# Side-chain changes in a minibinder against a DUF3052 domain-containing protein

A loop methionine, with an aspartate close by, marked the site where a 63-residue minibinder met its target, a bacterial DUF3052 domain-containing protein. All structures and binding effects described here were computed, not measured.

Target sequence: MTQTGYSGRPLSRKLGLKPGMTCWRAEMPEDIADLLNAQEPGQLVMASPTPMLDCAHVFVREKDVLSLHLADLRDLLAPDGMIWVSWPKKSSKMPTTVTEDVIRDICLPMGLVDVKVCAVDTVWSGLKLVIRKEKRAEQKEKLAVQASRSAGNQSGQSNGR

Starting binder sequence: FMEKMTKKQKIKRSRKQAKYYLPRIILNPDVLEQVKKVYDEESFQIFLKKLNKGYKEYVKKLQ

Structure prediction before any mutation:
Amino acid sequence: MTQTGYSGRPLSRKLGLKPGMTCWRAEMPEDIADLLNAQEPGQLVMASPTPMLDCAHVFVREKDVLSLHLADLRDLLAPDGMIWVSWPKKSSKMPTTVTEDVIRDICLPMGLVDVKVCAVDTVWSGLKLVIRKEKRAEQKEKLAVQASRSAGNQSGQSNGR
Amino acid sequence: FMEKMTKKQKIKRSRKQAKYYLPRIILNPDVLEQVKKVYDEESFQIFLKKLNKGYKEYVKKLQ
């Protein structure tokens, strides 16, 4: 069931998707991907995770899989970027080890915080994670250093400064 | 559903987007290929021109 079937507000709007965002998806169901591609065609859907990522959306059933995704994504996320975690609703009767509390237990030590709950469809819940405000300047600097090293290496002028 | 934009508006958007994407493209050149997919050819060429200028300025400041 799509977002337009609930209240007329599109799912892309509930997820905060905007034109120009670099986005990556893990295990997103094809019908949800088709819907979001139609609703926000200006997003740049990457084939693999990329540094300074604006939005990631991971669909998980197991907490160990979630933990691995969040560890990788935490280092890549733009300072103002977001990670949506989707896991099966209890009503779907899909087996899962993931709950809202499990997501918090994993993400809070990484400097991520949950800021919004959203139903993605009749099967999948969604929880929006962002970098804690006080850690965003550090993430910005880390990515800026990486970018300067990449540009310096391409020029052949990197002397370790 | 694409909004009707004047040439002047397209130029302004392409230049703003070039600044936004520059660090992302430096970190992963594949981002440029994705930008190409969402721009018409004229907008992409304007984007590239501004991007290249920004890159040269960026590299100059490193040295």
């Amino acid at each position: 069931m799509t977002q337009t079937g609930y209240s007329g507000r599109p799912l892309s709007r509930k997820l905060g998707l905007k034109p120009g965002m670099t986005c990556w998806r893990a295990e997103m169901p094809e019908d949800i991907a088709d819907l979001l591609n139609a609703q926000e065609p200006g997003q740049l859907v990457m084939a693999s995770p990329t540094p300074m990522l604006d939005c990631a959306h991971v669909f998980v059933r197991e907490k160990d899989v979630l933990s691995l995704h969040l560890a990788d994504l935490r280092d890549l996320l733009a300072p103002d970027g977001m990670i949506w975690v989707s896991w099966p609703k209890k009503s779907s009767k899909m087996p899962t080890t993931v709950t809202e509390d499990v997501i918090r237990d994993i993400c809070l030590p990484m400097g991520l915080v949950d800021v919004k709950v959203c139903a993605v469809d009749t099967v999948w819940s969604g929880l929006k994670l962002v970098i804690r405000k006080e850690k965003r300047a550090e993430q910005k600097e880390k990515l800026a250093v990486q970018a300067s090293r990449s540009a310096g290496n391409q020029s052949g002028q990197s002397n370790g400064r | 559903f694409m909004e009707k934009m004047t040439k002047k508006q397209k130029i302004k958007r392409s230049r703003k987007q070039a600044k936004y994407y520059l660090p992302r493209i430096i970190l992963n050149p594949d981002v440029l290929e994705q930008v190409k997919k969402v721009y018409d050819e004229e907008s992409f060429q304007i984007f590239l021109k501004k991007l290249n200028k920004g890159y040269k300025e960026y590299v100059k400041k490193l040295q």

The binder's first helix lay against that methionine, M52, and the aspartate, D54. Its second helix covered target L44 and M46, and its third ran along target S148 to S155. Each candidate was built from and compared with the current lead, initially the starting design.

## The acidic patch and the binder's loops

With Y20R in place, the target was predicted to be engaged better than by the starting design. The tyrosine, in helix 1, had hydrogen-bonded to target D54. Arginine formed a salt bridge there and a hydrogen bond to the backbone of target G20, suggesting that a positive charge suited this acidic spot. The change was carried forward.

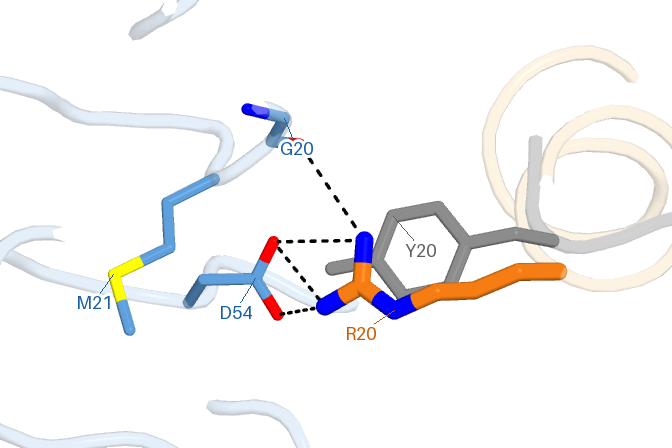
Y20R beside target G20, M21 and D54, with the old side chain gray, the new one orange and target residues blue. Throughout, dashed lines are the polar contacts of just the one model drawn; the text counts only contacts that most of the models share.

Predicted affinity for the Q63S variant stayed about the same. Neither side chain at the binder's C-terminus made lasting contact with the target, and the current lead kept its glutamine.

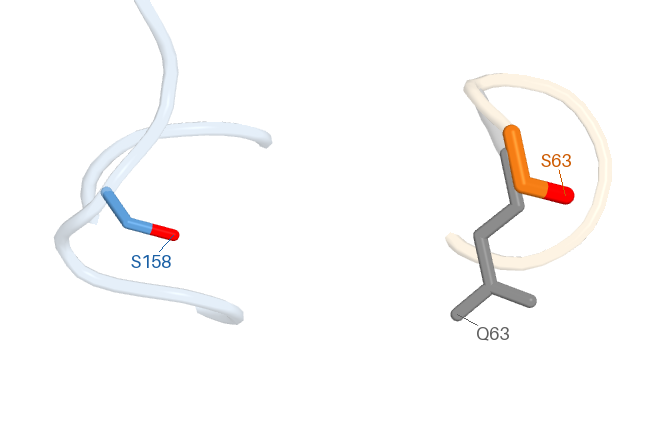
Q63S, shown with target S158.

Binding was modelled for R13F, which helped. The loop arginine had no stable partner on the target, whereas phenylalanine rested against target P19, a pairing of rings common in proteins. Binder F1 also gained contact with target P41 and G42. This candidate became the current lead.

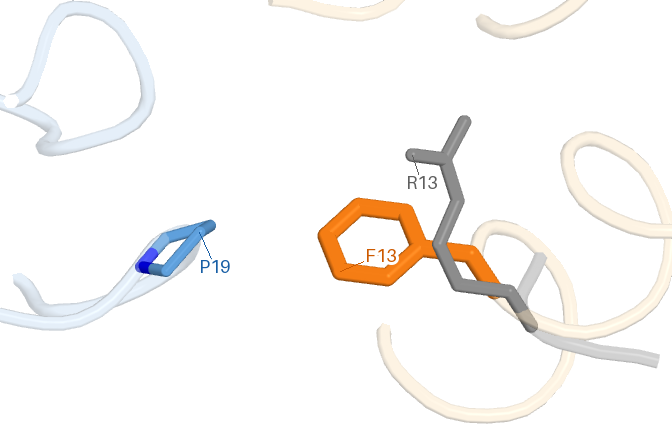
R13F, shown with target P19.

## Helix 3 and the hydrophobic contacts

Swapped into the current lead, Y55P impaired predicted binding. The helix 3 tyrosine had hydrogen-bonded to target Q154. Proline made no persistent contact, and binder L62 lost its packing against target A151. Proline may also have distorted the helix.

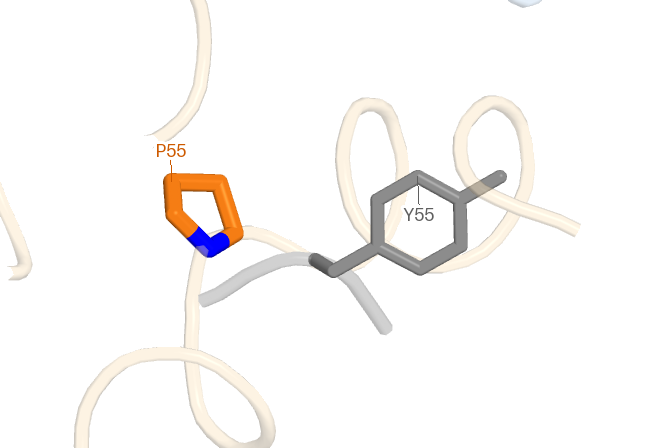
Y55P, with the old binder laid onto the new pose and no target residue near enough to draw.

Computed binding deteriorated after Y55T. Threonine retained a hydroxyl but also lost the bond to target Q154. Because it has an ordinary backbone NH, the result suggested that tyrosine's reach mattered, apart from any strain peculiar to proline.

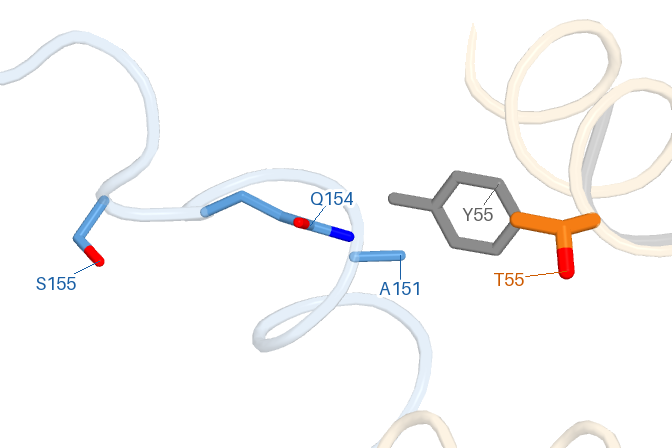
Y55T, shown with target A151, Q154 and S155.

With F13L in place, modelled engagement was worse than for the current lead. Leucine did not maintain the contact with target P19, and binder F1 came away from target P41. Hydrophobicity alone seemed insufficient, since only the aromatic ring, of the side chains tried here, held against the proline.

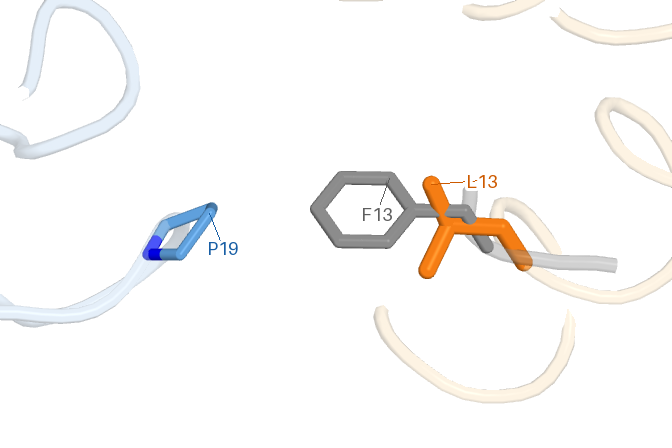
F13L, shown with target P19.

Predicted affinity for the L27F variant went down sharply. The helix 1 leucine had nestled among target P51, Q146 and A147. Phenylalanine kept those neighbors and added target M52 and L143, so its contacts did not explain the loss. The ring may have been too bulky for the space between the target's loop and helix.

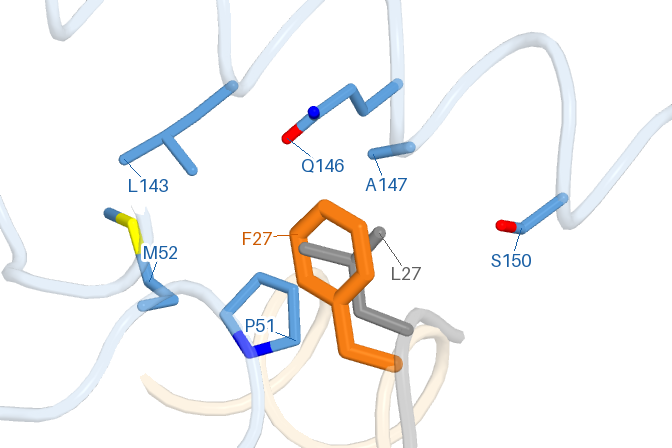
L27F among target P51, M52, L143, Q146, A147 and S150.

Binding was computed for Y55A+L62F, which hurt it. Alanine gave up the hydrogen bond to target Q154, while phenylalanine at binder position 62 touched target S148 but no longer A151. The decline agreed with the other replacements of Y55, although the share due to each change was unresolved.

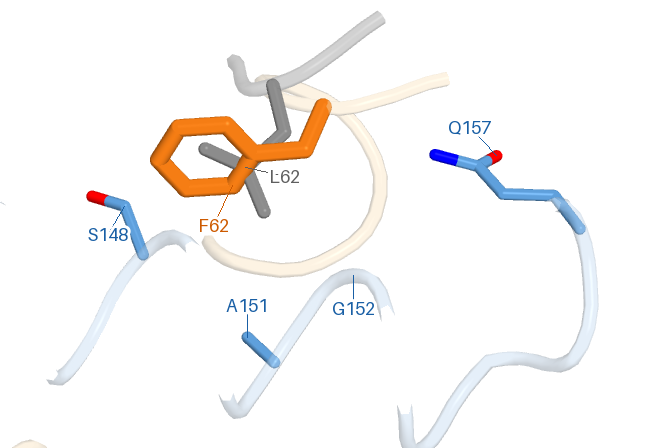
L62F from Y55A+L62F, shown with target S148, A151, G152 and Q157.

## Side chains across the helices and the N-terminus

Introduced into the current lead, Q34I severely impaired predicted binding. The helix 2 glutamine had lain across target L44 and M46 while hydrogen-bonding to the backbone of target V45. Isoleucine preserved the packing without the bond. That loss need not have been the cause, because isoleucine also branches close to the backbone and may have fitted poorly.

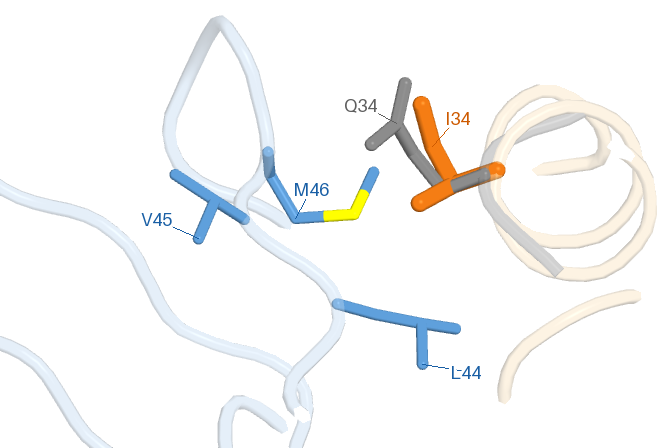
Q34I, shown with target L44, V45 and M46.

Modelled binding deteriorated after Y58Q. The helix 3 tyrosine had packed against target S148 and A151 and hydrogen-bonded to both the side chain and backbone of S148. Glutamine only grazed these residues, suggesting that a polar group could not stand in for the ring and its hydroxyl.

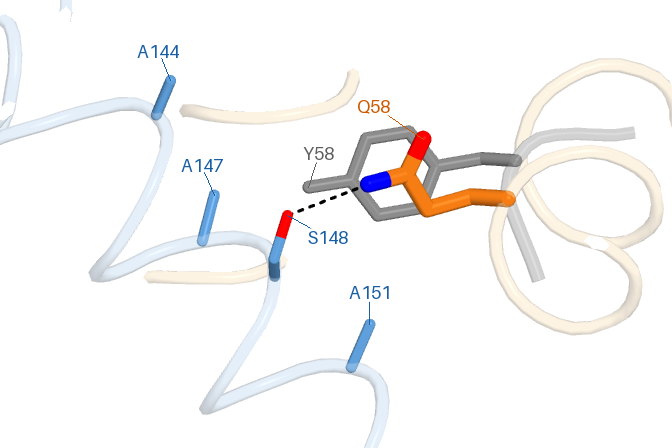
Y58Q, shown with target A144, A147, S148 and A151.

With R24M+V59P in place, the target was predicted to be engaged far worse than by the current lead. Methionine in helix 1 stayed against target M52 but lost arginine's hydrogen bond to that residue's backbone and its salt bridge to target D54. Proline in helix 3 traded valine's packing against target S155 for a backbone hydrogen bond to target S148. Nearby contacts rearranged, including a new salt bridge from binder R20 to target D80. Both the lost charge and a proline within a helix were plausible costs.

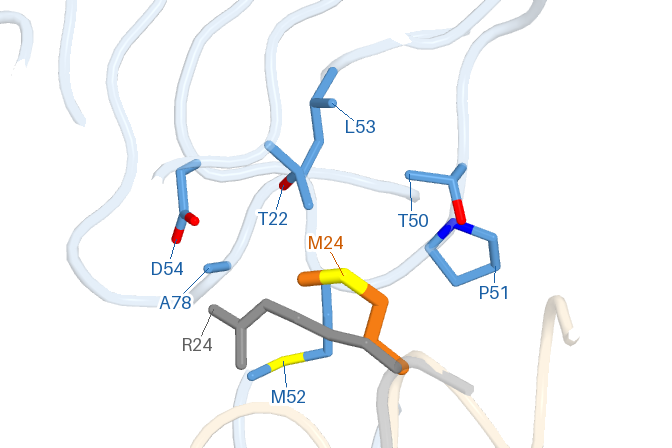
R24M from R24M+V59P, with target residues including T22, M52 and D54.

Predicted affinity for the F1M variant went down. The binder's N-terminal phenylalanine had touched target P19, P41 and G42, and methionine lost P41. A flat ring probably spanned these loops better than a flexible chain.

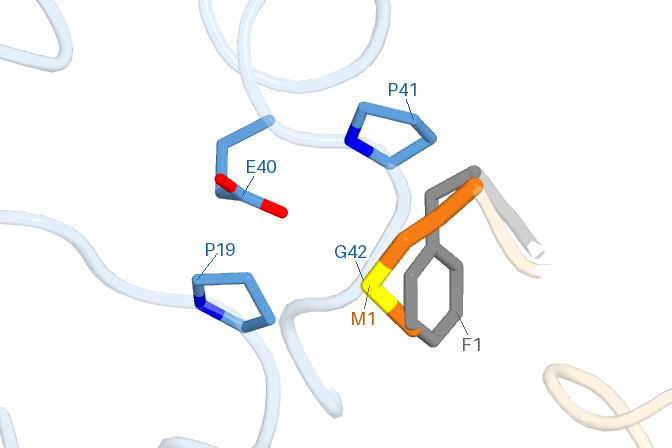
F1M, shown with target P19, E40, P41 and G42.

Binding was evaluated for L27W+Q34W, which was predicted to hurt it badly. The binder could not be placed reliably, leaving the fate of the L27 contacts around target P51 and the Q34 contacts around target L44 unknown. Crowding by the tryptophans was plausible, but neither could be singled out.

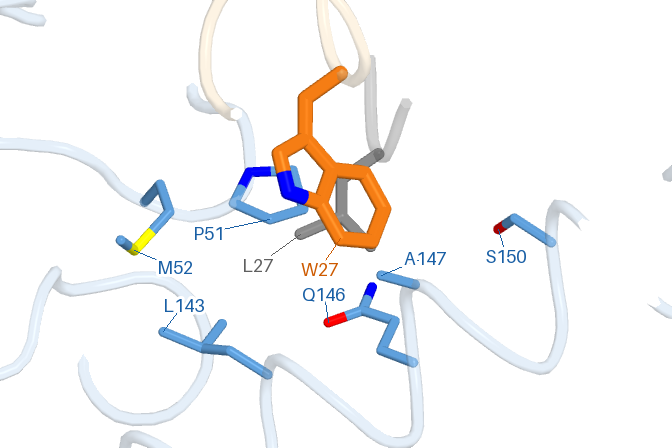
L27W from L27W+Q34W, in an uncertain placement with target residues including P51, M52, Q146 and A147.

## Around target M52, A151 and L44

Swapped into the current lead alone, R24M impaired computed binding. Packing against target M52 again survived, while the bond to its backbone and the salt bridge to target D54 did not. This pointed to a role for arginine's charged tip. The decline was smaller than with R24M+V59P, implying that the proline had added its own cost.

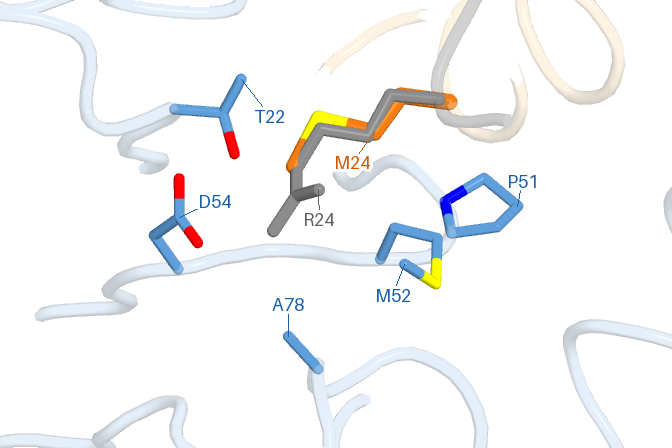
R24M, shown with target T22, P51, M52, D54 and A78.

Predicted binding deteriorated greatly after I26N+Y58M. Asparagine in helix 1 remained against target A147 and A151 but lost isoleucine's packing and backbone hydrogen bond with target S150. Methionine still touched target S148, without tyrosine's hydrogen bonds or its contact with A151. Both changes thinned the cover over the same target helix, and their effects could not be separated.

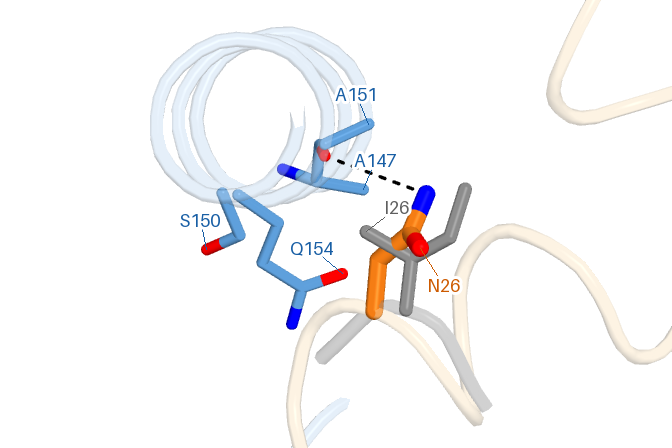
I26N from I26N+Y58M, shown with target A147, S150, A151 and Q154.

With Q34M in place, modelled engagement was about as good as for the current lead, which was retained. Like isoleucine, methionine packed against target L44 and M46 without bonding to V45. The hydrogen bond therefore appeared dispensable, and a long, flexible side chain unbranched near the backbone better explained what this position tolerated.

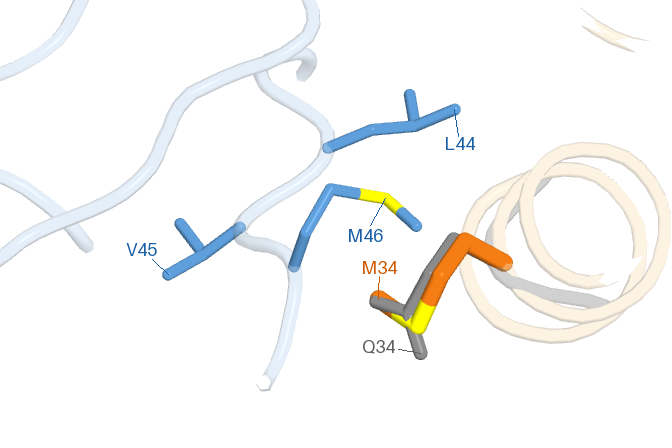
Q34M, shown with target L44, V45 and M46.

Predicted affinity for the Y21L+P23L variant went up. Leucine at binder position 21 kept contact with target L44 but gave up tyrosine's contacts with target G20 and T22. Leucine at position 23 lay against target M52, as proline had. Elsewhere, binder Q9, L27 and V31 picked up target P41, M52 and T22, respectively, while binder F1 and F13 lost packing against the target's loops. Removing a proline may have steadied helix 1, but neither change was tested alone. Both were carried forward.

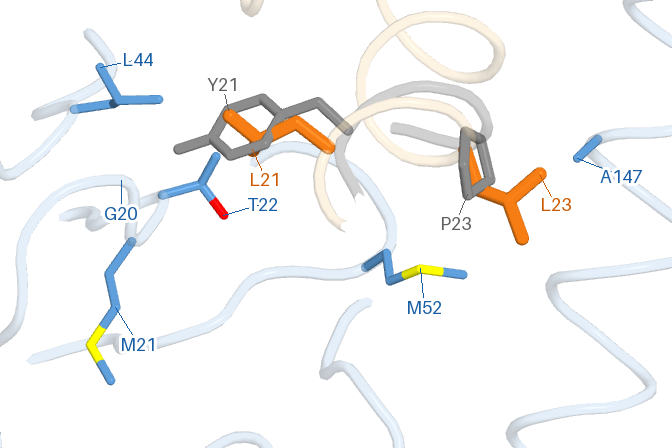
Y21L+P23L, shown with target G20, M21, T22, L44, M52 and A147.

## The whole interface

The best design overall carried R13F+Y20R+Y21L+P23L. Its predicted binding was far better than that of the starting design, and its interface was modelled with confidence.

Final binder sequence: FMEKMTKKQKIKFSRKQAKRLLLRIILNPDVLEQVKKVYDEESFQIFLKKLNKGYKEYVKKLQ

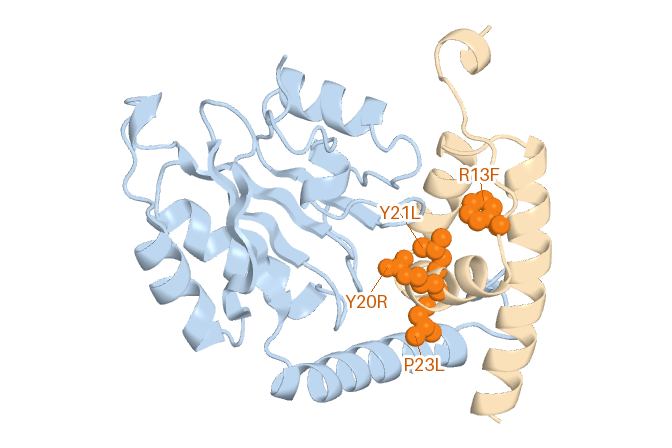
The final complex, with the target pale blue, the binder pale orange and side chains that differ from the start as orange spheres.

The predictions favored arginines at binder positions 20 and 24, both paired with target D54, beside a moderately sized aliphatic surface. That surface comprised binder L21 and L23, favored as a pair, against target L44 and M52, and binder I26 and L27 against the target helix around A147. Position 34 suited glutamine or methionine lying over target L44 and M46.

Tyrosines were favored at binder positions 55 and 58, which in the final model met target G160 and the S148–A151 surface, respectively. Phenylalanine was preferred at positions 1 and 13, although neither kept steady target contact in that model.

The predictions disfavored extra bulk at binder position 27, branching near the backbone at 34, loss of the charge at 24, smaller replacements for the helix 3 tyrosines, and proline within that helix.